Mutating a Minibinder Against a CinA C-Terminal Domain-Containing Protein

Target, a CinA C-terminal domain-containing protein or one domain of it: MRNSLEKLIGDLLREKGWTLSIAESCTGGLVCDRITDVPGSSDYFEGGMVNYSNESKAKHLEIPLDDIKKYGAVSPQVARRMAQGVRETFKTTFGLSTTGVAGPKGGTKRSPIGRVFIGIASGKRTWVKKLDLKGNRREIKEKAAERSLEFFYEMITHGNFLRKRAKPKG

Starting binder, 67 residues: MNEVIEFKMTEEEVQEILMNLDKVAEELKKAYGGKKANVETIKIGEDVVILDVVFSDGSKLQIILHL

The site is an exposed target strand and its lysine- and arginine-rich surroundings. The binder's second strand pairs with it through backbone hydrogen bonds from E40, I42 and I44 to target K130, V128 and T126. The binder's first two helices reach target Y71, Q77 and R115. All structures and effects on binding are computed, not measured. Each round mutates the reference, the best design so far, and is judged against it.

Round 1 makes L21->F + E46->L, and predicted affinity drops steeply. In the reference, L21 of the second helix rests against target K130, and loop residue E46 forms a salt bridge with target K124. Leucine cannot keep that bridge, but the variant has no reliable pose to show which mutation matters.

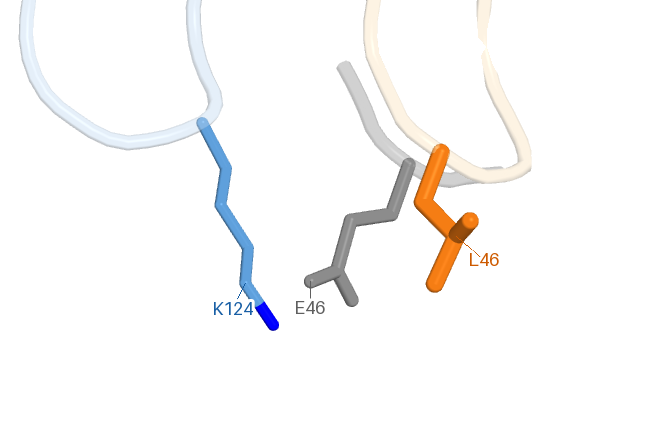
E46->L overlaid on the reference pose near target K124, with the old side chain gray, the new one orange and target residues blue. In every panel, a dashed line is a polar contact in that particular model; the text follows the consensus of the predictions, so the two can differ.

In round 2, with I44->Q + I64->Q, the modelled complex stays about as stable as before. Q44 keeps isoleucine's backbone bond to target T126 and its packing on target R80, while Q64, in the fourth strand, only grazes target R165. Position 44 apparently tolerates a polar side chain of sufficient reach.

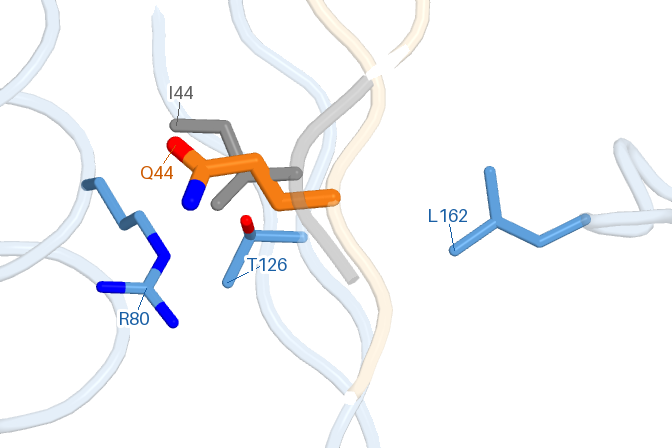
I44->Q with target R80, T126 and L162.

Evaluating L18->E + D22->F in round 3 predicts much poorer binding. No dependable pose emerges. The pair puts a charge on the first helix where L18 brushed target P76 and Q77, and removes the D22 salt bridge to target R115; either could be costly.

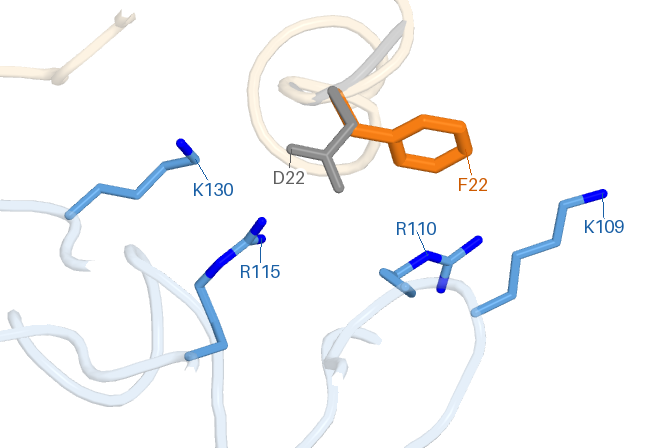
D22->F overlaid on the reference pose, with target K109, R110, R115 and K130.

Predicted binding after Q15->H + K43->R, in round 4, deteriorates. H15 retains glutamine's contacts with target Y71 and Q77 and adds K70. R43, like lysine, lies on target W127 with its positive charge close to target R125. These similar contacts leave the decline unexplained.

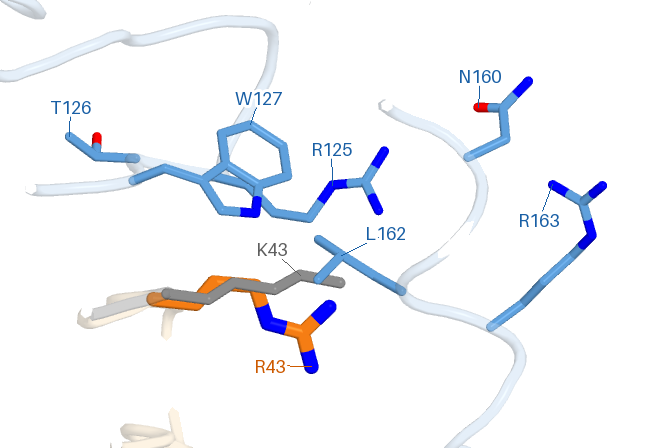
K43->R with target residues including R125 and W127.

In round 5, Q15->E + L21->F is a large predicted step backward. E15 trades a hydrogen bond to target Q77 for one to Y71 and a salt bridge with K70. F21 reaches target P76 and F117 as well as K130, but binder D22 loses its bridge to R115. The ring may displace the second helix, at a cost the new contacts do not repay.

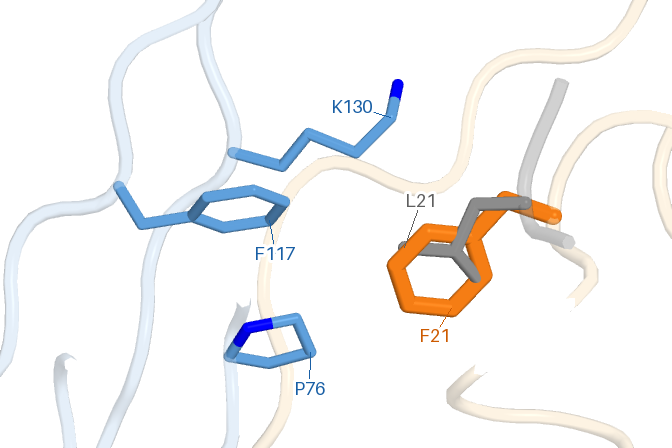
L21->F with target P76, F117 and K130.

Where round 6 makes L21->V + I42->V, expected affinity falls sharply. The variant cannot be placed with confidence. Both side chains shrink, so the packing of L21 on target K130 and of I42 on target P76 may loosen.

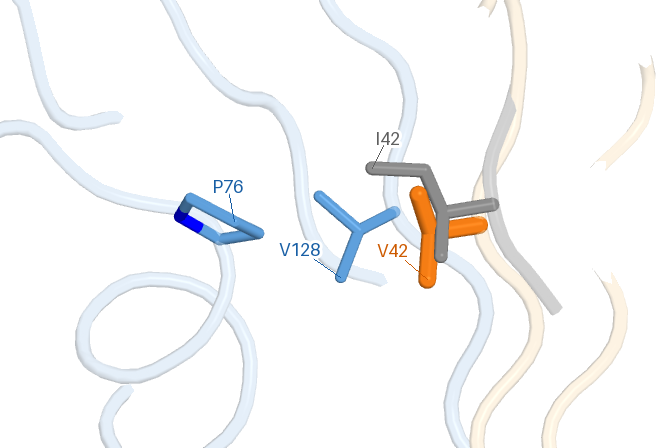
I42->V with target P76 and V128.

Owing to D22->W + T41->M in round 7, the modelled complex weakens. W22 lies against target K109 instead of pairing with R115, while M41 keeps threonine's contact with target F151 and adds K129. Extra packing seems a poor exchange for the charge pair, though neither mutation is tested alone.

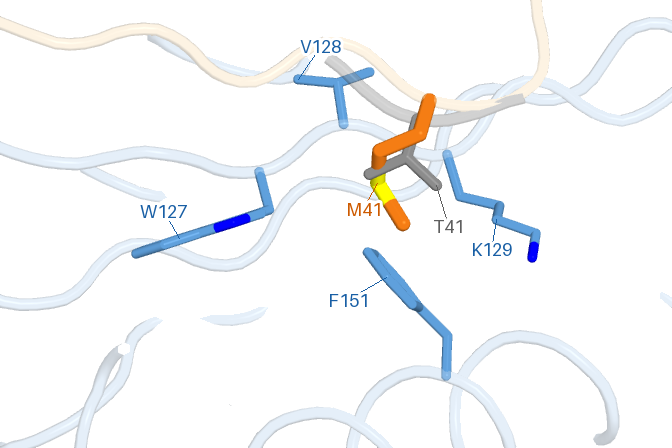
T41->M with target W127, V128, K129 and F151.

Round 8 evaluates D22->N + I44->V and predicts far weaker binding. Asparagine keeps aspartate's shape without the charge that suits target R115, and valine has less reach toward target R80. With no trustworthy pose, both remain possible causes.

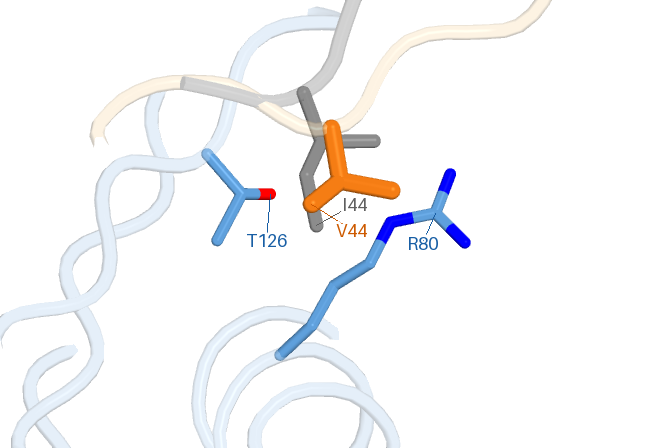
I44->V overlaid on the reference pose, with target R80 and T126.

After E40->D + K43->P in round 9, computed binding deteriorates severely. The pose is uncertain. Both residues lie in the pairing strand, where E40 bonds to target K130 and K43 covers target W127. Proline lacks an amide hydrogen and restricts the backbone, so it plausibly distorts that strand.

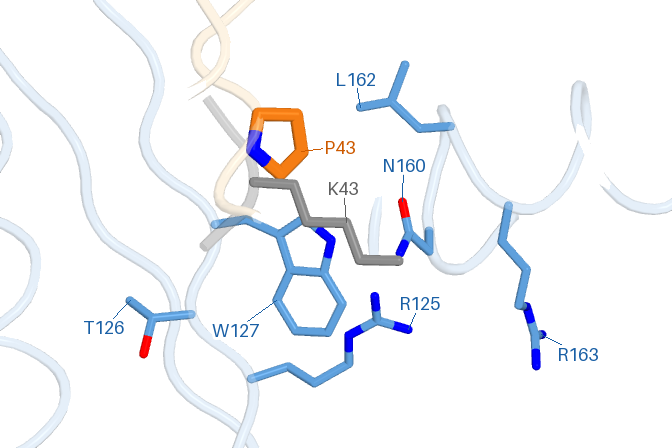
K43->P with target residues including R125, T126 and W127.

In round 10, E40->R + I44->V is expected to be a major step back from the reference. Again no pose is convincing. Arginine brings positive charge near target K129 and K130, while valine shortens the side chain facing R80. Valine's appearance in two poor pairs casts suspicion on it without isolating it.

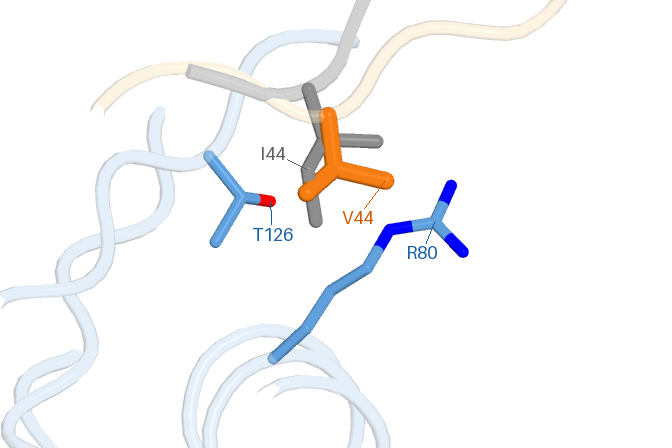
I44->V laid onto the reference pose beside target R80 and T126.

Where E6->D + I42->R is made, in round 11, predicted affinity plunges. The binder finds no clear placement. E6, in the first strand, has no steady target contact, so the likelier cause is the long, charged arginine where I42 met the nonpolar ring of target P76.

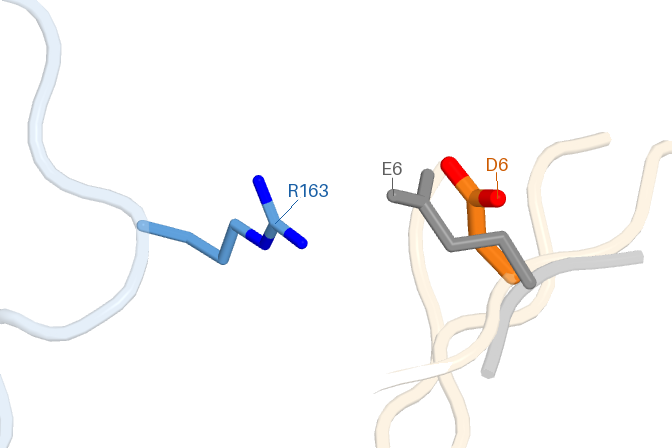
E6->D overlaid on the reference pose near target R163.

Owing to L21->E + E46->S in round 12, the complex is predicted to weaken greatly. Glutamate replaces the nonpolar leucine on target K130, and serine cannot form the salt bridge to target K124. A nearby lysine seems no guarantee that an acid will fit, though the pose is too uncertain to say more.

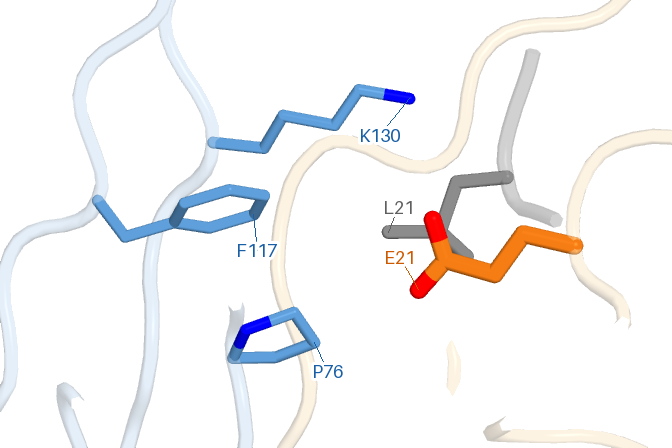
L21->E with target P76, F117 and K130.

Modelling V4->F + E46->D in round 13 suggests essentially unchanged binding. Aspartate preserves glutamate's salt bridge with target K124, so a shorter acid appears sufficient. F4, in the first strand, gains packing on target R165 and A166 without evident benefit.

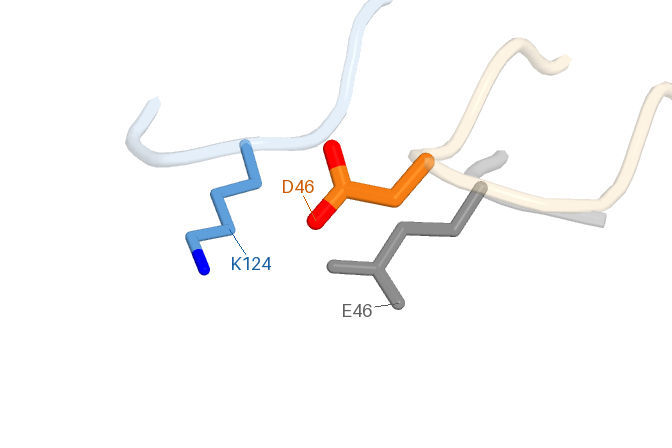
E46->D with target K124.

Predicted binding after L21->Y + I44->T, in round 14, deteriorates markedly. Y21 adds target P76 and F117 to leucine's K130 contact and hydrogen-bonds to R115, while T44 keeps isoleucine's partners. The contacts do not explain the loss; crowding at 21 or reduced bulk at 44 might.

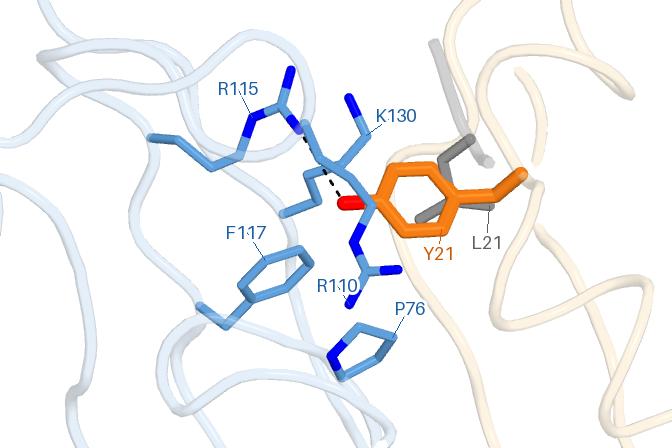
L21->Y with target P76, R110, R115, F117 and K130.

In round 15, V39->I + I44->F is a predicted improvement over the reference. I39, like valine, only skims target K130. F44 keeps the backbone bond and R80 contact and also packs on target T126 and V128. Binder L18 and L21 settle onto target P76, while L21 leaves K130 and I42 leaves P76. The broad ring probably fills this surface better, although I39 may contribute. Both mutations carry forward into the new reference.

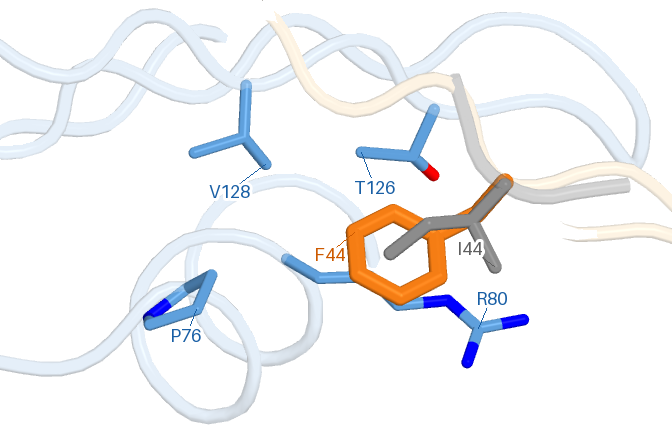
I44->F with target P76, R80, T126 and V128.

Where round 16 makes K43->L + G45->E, predicted affinity climbs. L43 keeps lysine's packing on target W127 and adds R125. G45 hardly met the target, whereas E45 forms a salt bridge with R125. Binder I42 regains P76, and F44 gives up packing on T126. Removing a positive charge and adding a negative one plausibly suits this basic patch, and the pair carries forward as the reference.

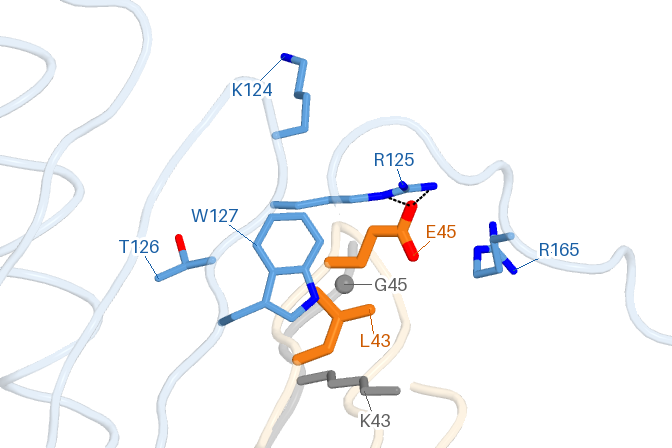
K43->L + G45->E with target K124, R125, T126, W127 and R165.

Owing to I42->L + L43->W in round 17, the modelled complex weakens. L42 adds packing on target V128, and W43 extends to target R163, but binder L18 and F44 both lose target P76. The new shapes may disturb the cluster around that proline.

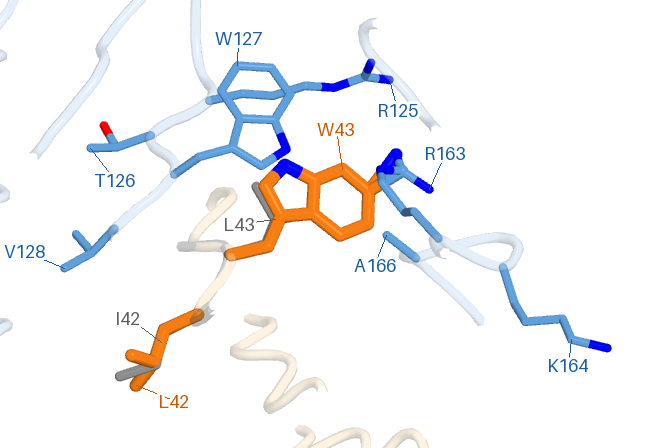
I42->L + L43->W with target residues including R125, W127, V128 and R163.

Evaluating E27->A + E40->D in round 18 predicts about the same binding. Position 27, in the second helix, makes no steady target contact either way. D40 keeps the backbone bond to target K130 and adds a salt bridge with K129. Aspartate's tolerance here points to proline as the trouble in round 9.

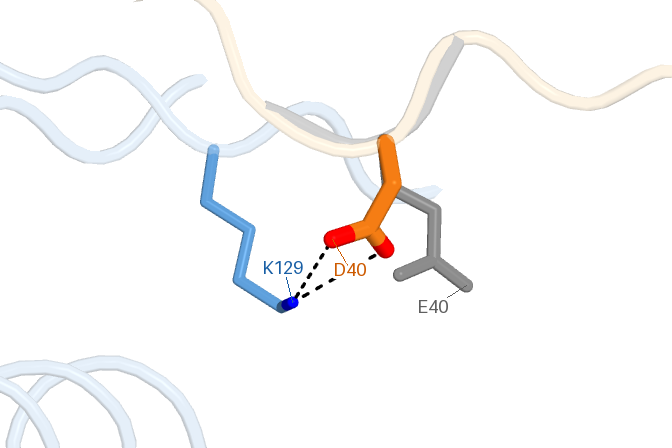
E40->D with target K129.

After L21->Y + E40->K in round 19, computed binding deteriorates heavily. Y21 keeps leucine's contacts with target P76 and F117, adds K130 and hydrogen-bonds to R115, but binder L18 loses P76. K40 retains the backbone bond while bringing positive charge near target lysines. Crowding and repulsion are both plausible.

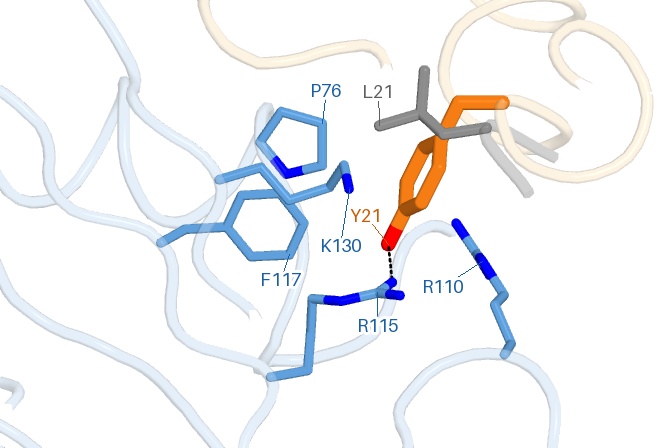
L21->Y among target P76, R110, R115, F117 and K130.

The best design overall is that of round 16, carrying V39->I + K43->L + I44->F + G45->E. It has a confidently modelled interface and is predicted to bind far better than the start.

Its sequence: MNEVIEFKMTEEEVQEILMNLDKVAEELKKAYGGKKANIETILFEEDVVILDVVFSDGSKLQIILHL

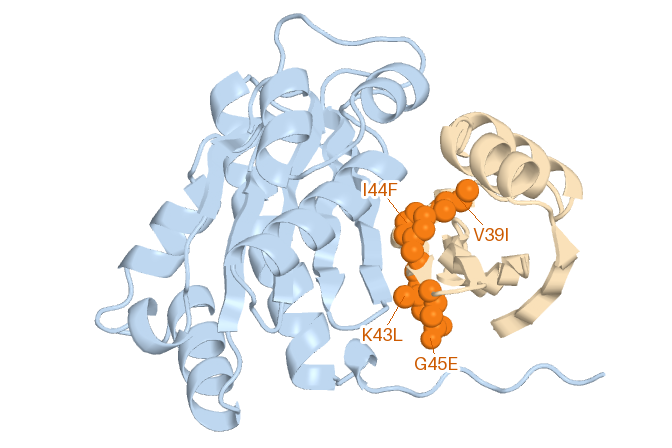
The whole final complex, with the target pale blue, the binder pale orange and side chains that differ from the start as orange spheres.

Against this target, the predictions favor an unbroken binder strand, with positions 40, 42 and 44 bonding to the backbone of target K130, V128 and T126. They favor nonpolar packing around target P76 from L18, L21, I42 and an aromatic F44, which also covers target R80 and V128. On the strand's other face, T41 meets target F151 and the uncharged L43 covers target W127. Acids suit the basic rim: D22 for target R115, E45 for target R125, and glutamate or aspartate at 40 and 46. Binder Q15 and M19 hold target Y71.

The predictions disfavor proline in the pairing strand, positive charge at 40, 42 or 43, valine or threonine at 44, and loss of the acid at 22 or 46. Every tested replacement of L21, whether larger, smaller or charged, belongs to a far poorer design. Because all mutations come in pairs, these preferences remain inferences. Added contacts alone are a poor guide: the predictions favor those that preserve the packing around target P76 and complement the surrounding positive charge.